# Editing a minibinder against ribosome-binding factor A

The target was ribosome-binding factor A from Dethiosulfovibrionaceae.

Target sequence: MPRFRMGRINSQLQREISLILSREVRDEKLAEVIVTSVECSKDLKYAKVYYTTLREEGRAEVAKLLEKVSGYVRSSLGRVLSYRTVPELTFRFDDSEELAREMDRVLDRISAELPPEESEALEDASEESDD

Starting binder: MFEDRKEIIIEIEEKKVKRFSHLIKRFKKIIKAGGFERSEEIKKLKKMMKKFGKKNEKFIDNLEEDEE

This is the structural model for those sequences.
């Protein structure tokens, strides 16, 4: 099943890219980069590398530095991996925390618009009105 | 040295699992309260939850295997 192999490939790429960024790239700002996940295409030609930094300051500079070293990182992968092709790397900032906050905000808005107590008030009024 | 980085990665993963579990609980509660049919906002939420799940695929797979 090729789909089980993709999970292992993604985990291997995450590990190897993390090691390359921490060991071989000697930049203090890149040492603060944390690779959080990798999405490799099924044909192994492209890989999205998601990363975060703990500090919000300097993220634009980190993105530029990652673009500058992406070729070096790909070359280092080629020396470690025994695959026939080495994927082209695209670094993307991991916006999962911002996405989660946005989902919480949408959920807050929906919850404020669904007051179940109005339905109970109407039912109480209808029972009281008769005999 | 790399052990410090490993601990940071573990903390990030634990926060993601906790946030995702919280969001799923809130989403299920709103669906049961009758919000599910309305819903450009529900459609956006479903898209955002799918996007989050793809980025964090191994956490979702582990959750599904353990629970049923």
């Amino acid at each position: 099943m090729p789909r089980f192999r993709m999970g292992r490939i993604n985990s291997q790429l995450q590990r190897e890219i993390s090691l390359i960024l921490s060991r071989e790239v000697r930049d203090e700002k890149l040492a603060e980069v944390i690779v959080t996940s990798v999405e490799c295409s099924k044909d192994l030609k492209y890989a999205k590398v998601y990363y975060t930094t703990l500090r919000e300051e300097g993220r634009a500079e980190v993105a530029k530095l990652l673009e500058k070293v992406s070729g070096y990182v790909r070359s280092s992968l080629g020396r470690v991996l025994s695959y026939r092709t080495v994927p082209e790397l695209t670094f993307r900032f991991d916006d999962s925390e911002e996405l989660a906050r946005e989902m919480d905000r949408v959920l807050d808005r929906i919850s404020a618009e669904l007051p179940p107590e109005e339905s109970e008030a109407l039912e109480d009024a209808s029972e009281e009105s008769d005999d | 040295m790399f052990e410090d980085r490993k601990e940071i990665i573990i903390e990030i993963e634990e926060k993601k699992v906790k946030r995702f579990s919280h969001l799923i609980k809130r989403f299920k509660k709103i669906i049961k309260a009758g919000g599910f049919e309305r819903s450009e906002e529900i459609k956006k939420l479903k898209k955002m939850m799918k996007k989050f799940g793809k980025k964090n695929e191994k956490f979702i797979d582990n959750l599904e295997e353990d629970e049923e």

All structures and binding outcomes described here were computed, and none was measured.

## The binder's helices and tail

The first step combined R5Y and I30M in binder helix 1 with F52Q in helix 2. Predicted binding was far weaker, and the starting design remained the incumbent. R5 had hydrogen-bonded to the backbone of target V33, I30 had rested on target L107 and I110, and F52 had covered target S96, L99 and M103. The variant could not be placed reliably. A polar glutamine may suit that largely hydrophobic patch poorly, but the edits cannot be separated.

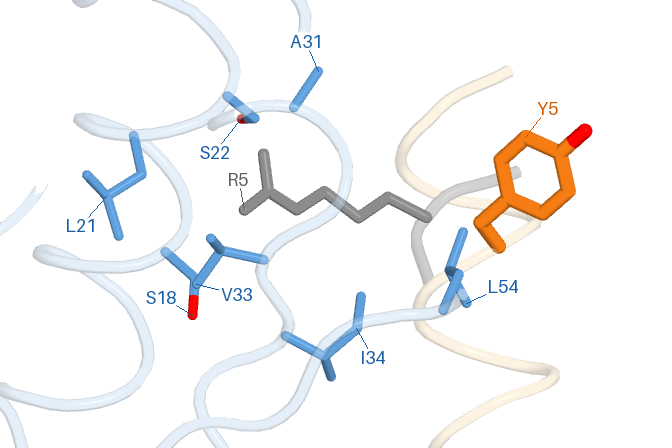
R5Y near target S18, V33 and I34, with the old side chain gray, the new one orange and target residues blue. In every panel, a dashed line is a polar contact in that particular model; a bond that most other predictions lack is treated as absent in the text.

With K58I, in the binder's C-terminal tail, predicted affinity increased, and the variant became the incumbent. The lysine had no lasting partner, whereas isoleucine lay against target P2, R3 and F4. A hydrophobic side chain plausibly suits proline and phenylalanine while avoiding repulsion from arginine. Binder E57 also gained a hydrogen bond to target N10, although binder R26 and K51 each lost a polar interaction.

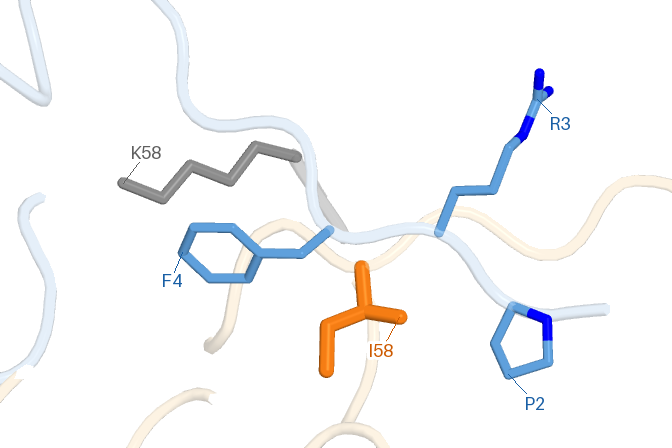
K58I beside target P2, R3 and F4, with the old binder laid onto the new pose.

Next came R5I and R19S in helix 1, with F52L and K55R in helix 2. The design was far inferior by the score and was dropped. Isoleucine could not reproduce R5's hydrogen bonds to the target backbone, nor serine R19's salt bridges with target E97 and D104. With no dependable pose, these remain possible causes alongside the helix 2 edits.

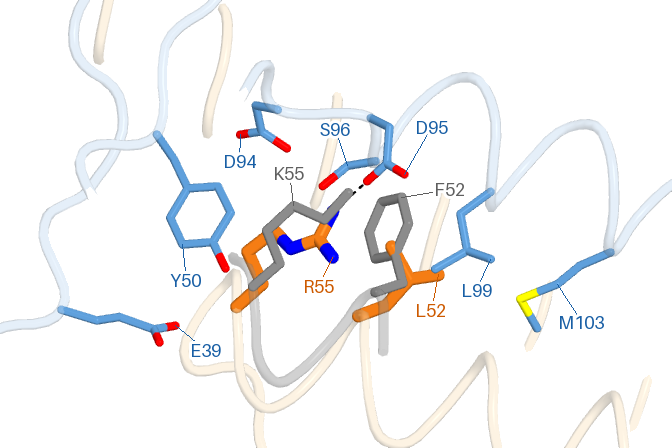
K55R and F52L with target Y50, D95, L99 and M103.

V17F, S21L and I30Q, all in helix 1, made predicted binding far weaker. In the incumbent, V17 and S21 lay by the target's N-terminus, and I30 met target L107 and I110. Glutamine would be a poor match for those aliphatic residues, though no trustworthy complex emerged to confirm this.

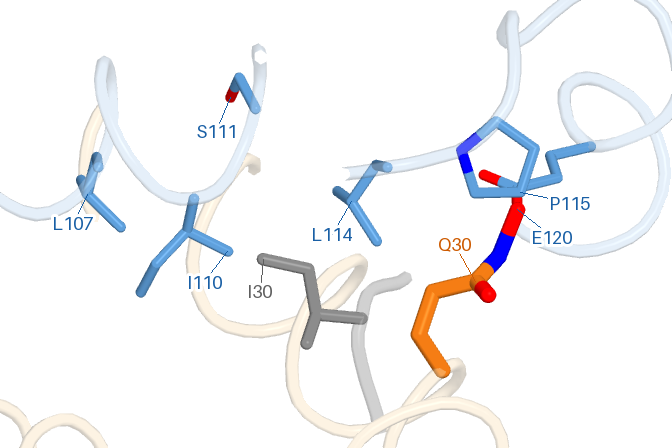
I30Q near target L107, I110 and L114.

The following step joined K32F in helix 1, M49I in helix 2, and I58Q and F59V in the tail. Predicted affinity decreased. Binder Q58 traded packing against the target's N-terminus for a hydrogen bond to target S11, and V59 lost the phenylalanine's contacts with target R3 and R5. Binder I49 only grazed target M103, while position 32 stayed unengaged. A looser tail is one likely contributor.

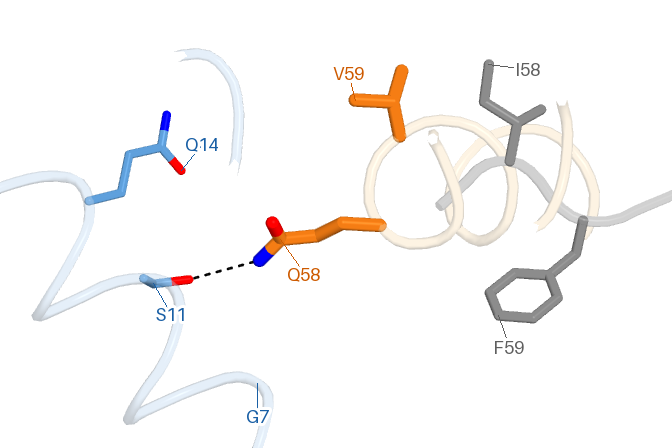
I58Q and F59V near target G7, S11 and Q14, with the old binder laid onto the new pose.

## Along binder helix 2

K29N in helix 1 was tried with E41D and K55Q in helix 2. The modelled interface improved, and all three were carried forward. Binder Q55 kept the lysine's backbone hydrogen bond to target S37 and its packing against target Y50, but replaced a salt bridge to target D95 with hydrogen bonds to D94, D95 and S96. An amide can both donate and accept, which seems to suit this polar junction of loop and helix. Binder D41 retained the bridge to target R109 and added target V106, while N29 let go of target L122. No single edit could be credited.

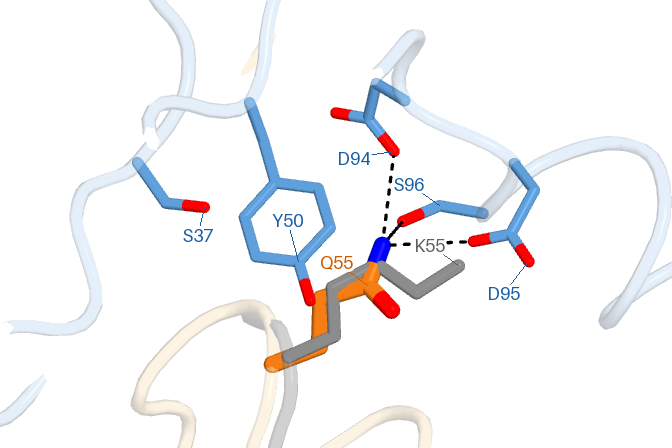
K55Q among target S37, Y50, D94, D95 and S96.

K44L and M48Y in helix 2, with E57R and D61F in the tail, left predicted binding about the same, so the incumbent stood. Binder Y48 still covered target L99, E102 and M103. Salt bridges to target E102 and R3 disappeared, as did hydrogen bonds from position 57. The contacts do not explain why these losses cost so little.

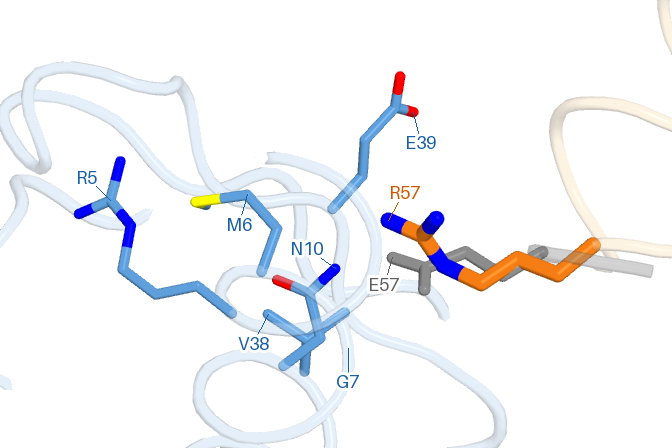
E57R near target R5, N10, V38 and E39.

The single edit Q55N was predicted to bind worse. Asparagine kept the backbone bond to target S37 and hydrogen-bonded to target Y50, but no longer engaged D94, D95 or S96. The same amide on a side chain one methylene shorter apparently could not reach them.

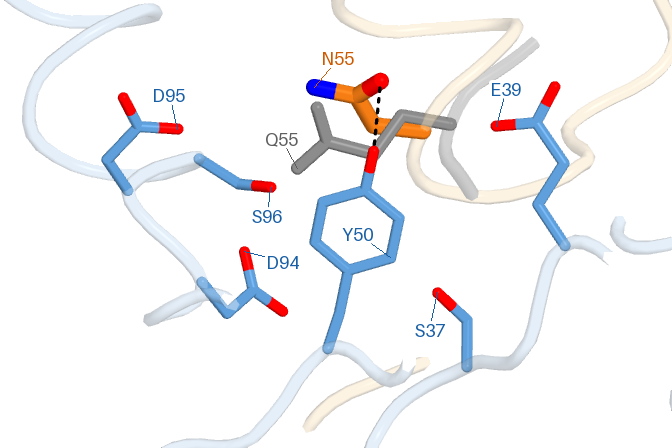
Q55N with target S37, Y50 and D94 to S96.

## Binder helix 1 and the loops

R5Y and I9L in helix 1 came together with E37R and R38F in the loop between the helices. The result was superior by the score and became the incumbent. Binder Y5 exchanged arginine's bonds to the backbone of target A31 and V33 for bonds to target S18 and the V35 backbone, laying its ring against S18 and I34. Binder F38 settled onto target I110, E113 and L114, where arginine had found no stable partner. Binder L9 and R37 made only glancing contact.

The two rings are the likeliest contributors, as both cover hydrophobic surface, but neither was tested alone. R5Y had also been part of the first step, so a poor combination need not condemn each of its edits.

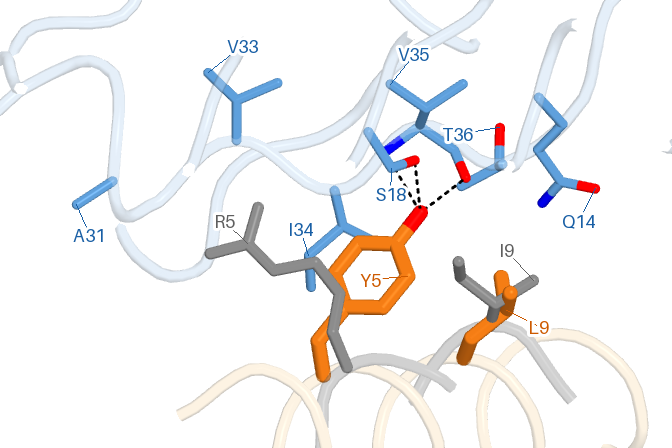
R5Y and I9L beside target Q14, S18, I34 and V35.

D66L, near the binder's C-terminus, left predicted affinity essentially unchanged and was not kept. Neither side chain held onto the target, so there was probably little to gain or lose.

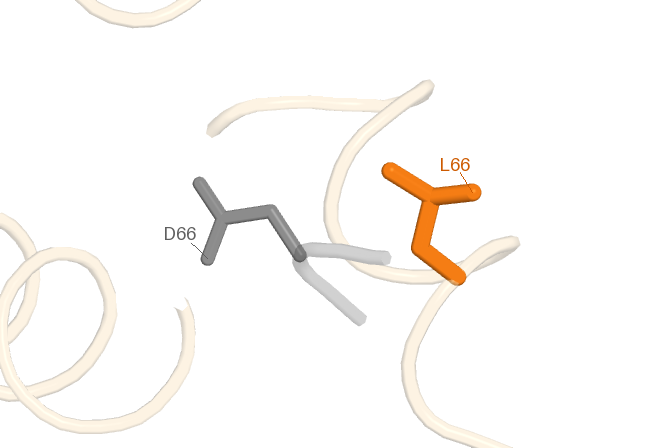
D66L, with the old binder laid onto the new pose and no target residue near enough to draw.

## Around the target's D94 to S96 junction

With Q55M alone, the modelled interface deteriorated sharply. Methionine touched target D94 and S96, but glutamine's hydrogen bonds were gone and the binder moved. Binder N56 and E57 also lost their bonds to target S96 and N10, respectively. Methionine is about as long as glutamine, which suggests that reach is insufficient without a polar tip.

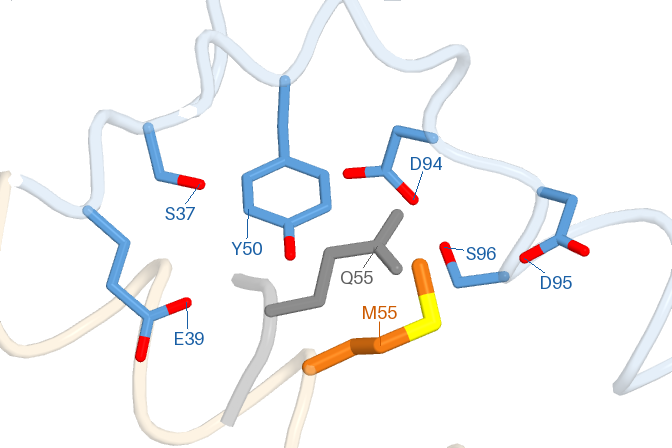
Q55M among target S37, Y50, D94, D95 and S96.

Another step combined I8L and K16R in helix 1, M48F in helix 2 and E68N at the terminus. Predicted affinity decreased greatly. Binder L8 kept target I34 but lost L54, while R16 and F48 retained their partners and N68 had none. Elsewhere, binder R19 and K54 lost salt bridges to target E97 and E39. The modest changes at the edited sites do not account for so large a drop.

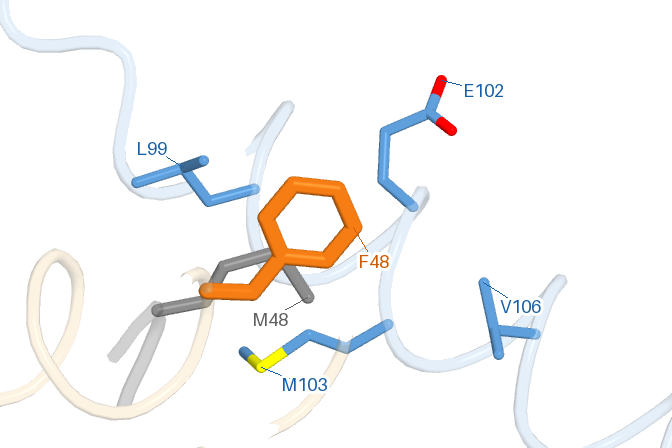
M48F against target L99, E102, M103 and V106.

E13A and R19T in helix 1, G34A in the connecting loop and Q55M gave a design predicted to bind far worse. Binder T19 lacked arginine's salt bridges to target E97 and D104, M55 again lacked the hydrogen bonds, and the pose changed. The alanines altered little locally. Because Q55M was so costly alone, the price of R19T cannot be read here.

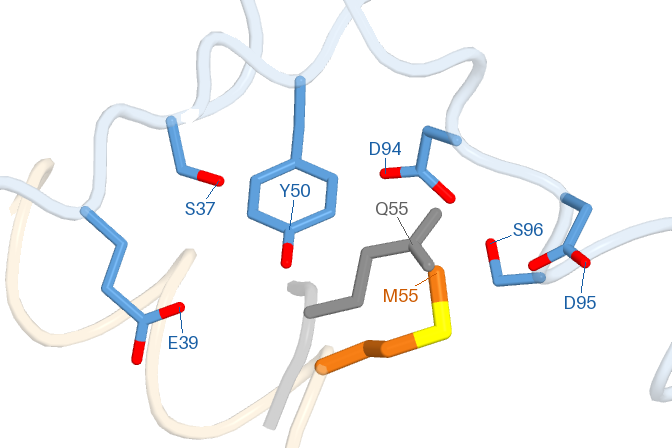
Q55M beside target Y50 and D94 to S96.

Q55L by itself was far inferior by the score. Leucine preserved only the packing against target Y50, and binder N56 and E57 again lost their hydrogen bonds. New tail contacts with target T36 and S11 did not compensate. A nonpolar group beside two aspartates probably leaves their oxygens poorly satisfied.

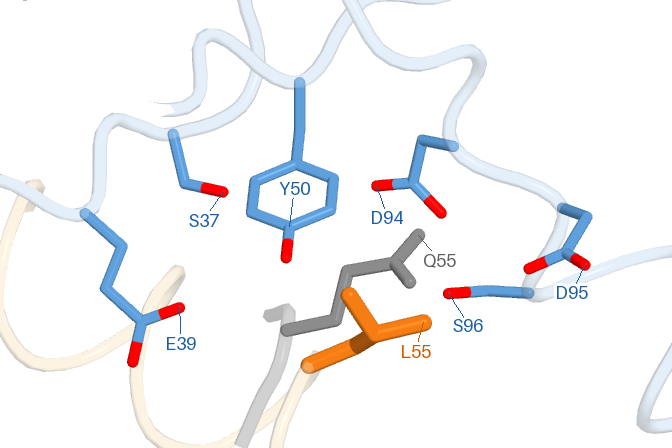
Q55L with target S37, Y50, D94 and D95.

F2H in helix 1 then accompanied M48H, Q55L and N56Q in helix 2, and predicted binding was much weaker. The binder sat differently, with Q56 missing asparagine's bond to target S96, H2 leaving target L19 and H48 losing target E102. Q55L could have been enough to explain the result.

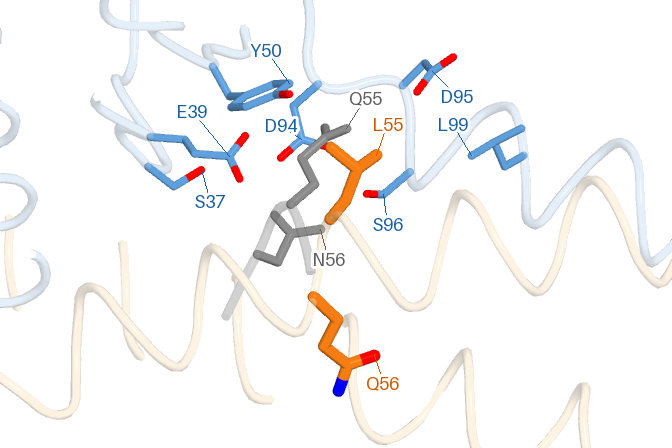
Q55L and N56Q near target Y50, D95, S96 and L99.

## The target's C-terminal helix and neighboring strand

After K16R in helix 1, F52L in helix 2 and E67K in the tail, the modelled interface deteriorated. Binder R16 still paired with target D94, and K67 stayed free. Binder L52 kept target S96 and L99 but touched A100 in place of M103. The binder shifted, and its Q55 lost the backbone bond to target S37. The larger phenyl ring may help seat helix 2, although F52L was not isolated.

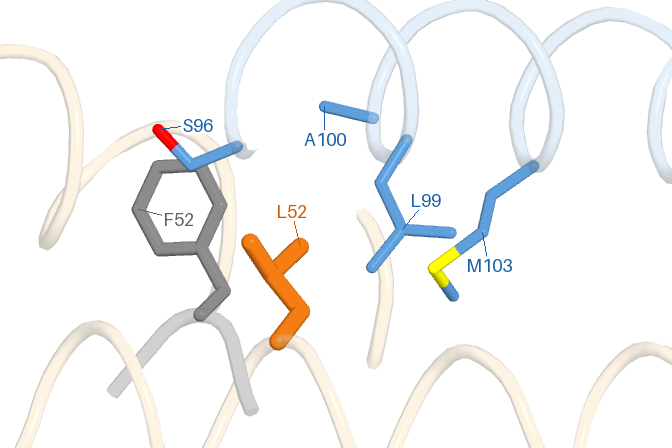
F52L against target S96, L99, A100 and M103.

F2M in helix 1, F38Y in the connecting loop and D41E in helix 2 were level with the incumbent by the score and were not adopted. Binder Y38 preserved the ring packing and added a hydrogen bond to the backbone of target E113. Binder E41 lacked the bridge to target R109, and M2 only brushed target L19. These changes may have been minor or may have cancelled.

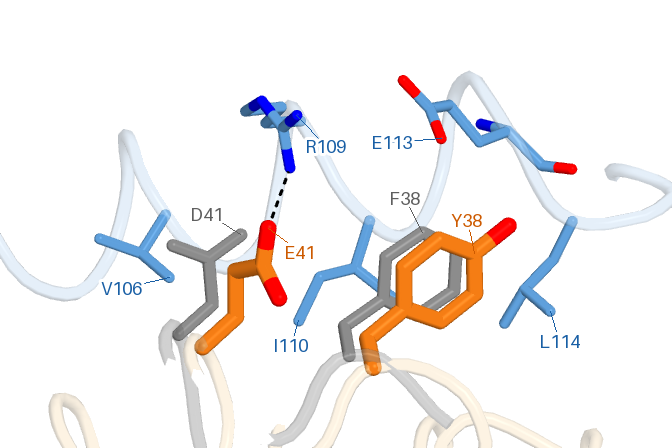
F38Y and D41E along target V106, R109, I110, E113 and L114.

For K16R and A33I in helix 1, L45P in helix 2 and E57Q in the tail, predicted affinity decreased steeply. Binder L45 had nestled among target M103, V106 and L107, whereas proline met V106 and I110. Proline lacks a backbone NH and may have distorted the helix as well. Binder Q57 lost the bond to target N10, and extra packing by R16 and I33 did not rescue the design.

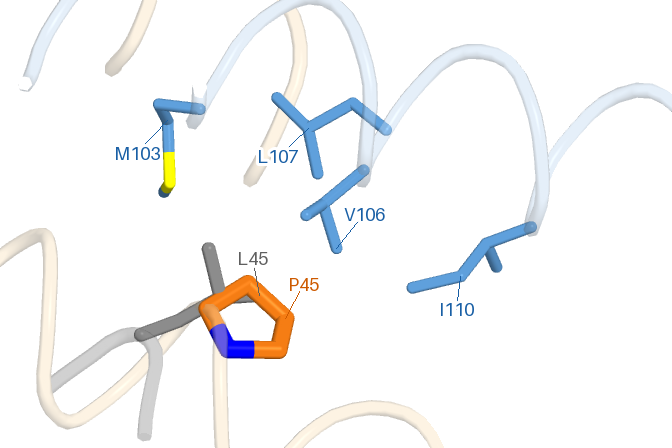
L45P facing target M103, V106, L107 and I110.

I42L, M49E and K54R in helix 2, together with E57D in the tail, were predicted to bind far worse. Binder R54 lost the salt bridge to target E39, D57 lost the bond to target N10, and L42 lost a marginal contact as the binder moved. Binder E49 scarcely reached target M103. A charge beside that methionine could be unfavorable, but the cause remains unresolved.

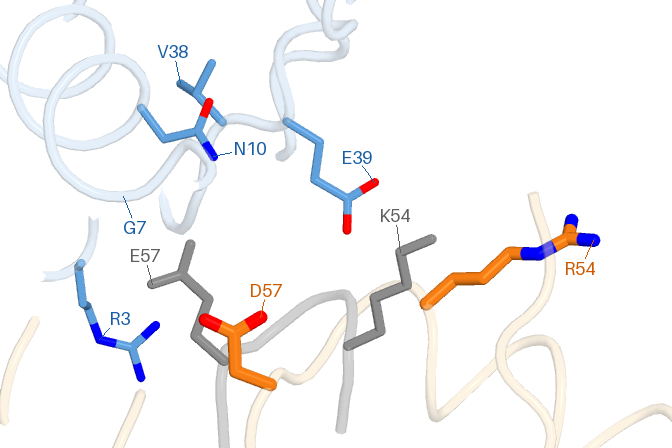
E57D and K54R near target N10, V38 and E39.

## The whole interface

The best design carried R5Y, I9L, K29N, E37R, R38F, E41D, K55Q and K58I. It was predicted to bind far better than the start, and its interface was modelled with confidence.

Final binder: MFEDYKEILIEIEEKKVKRFSHLIKRFKNIIKAGGFRFSEDIKKLKKMMKKFGKQNEIFIDNLEEDEE

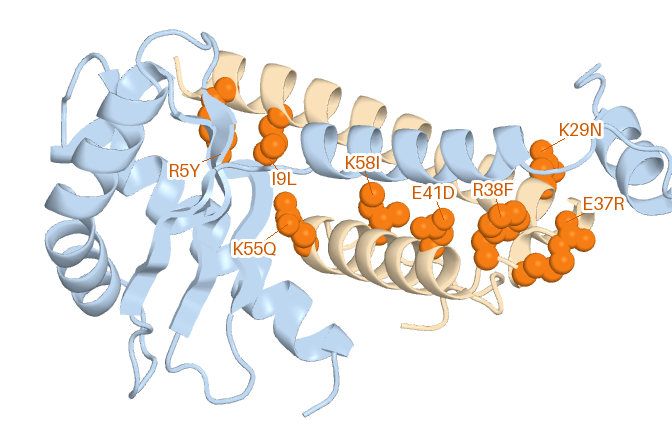
The final complex, with the target pale blue, the binder pale orange and side chains that differ from the start as orange spheres.

The predictions favor hydrophobic cover for the target's surface from L99 to L114, supplied by binder L23, I30, F38, L45, M48, M49 and F52. Tyrosine appeared tolerable at positions 38 and 48. A second patch, around target I34, takes binder I8, I12 and Y5, whose hydroxyl can add hydrogen bonds. Isoleucine at binder position 58 helped when introduced, although its packing was not among the final design's steady contacts.

The clearest preference is for glutamine at binder position 55, apparently because it is both long and polar enough to bond with target D94, D95 and S96. Complementary charges line the rim: binder K16, R19, R26, K51 and K54 meet acidic target residues, and binder D41 meets target R109. Binder N56 and E57 add hydrogen bonds to target S96 and N10.

The predictions argue most directly against a shorter or nonpolar side chain at binder position 55. Less certainly, since these edits came in groups, they disfavor proline within helix 2, polar replacements at positions 30, 49 and 52, and the loss of the ring at 52 or the arginine at 19.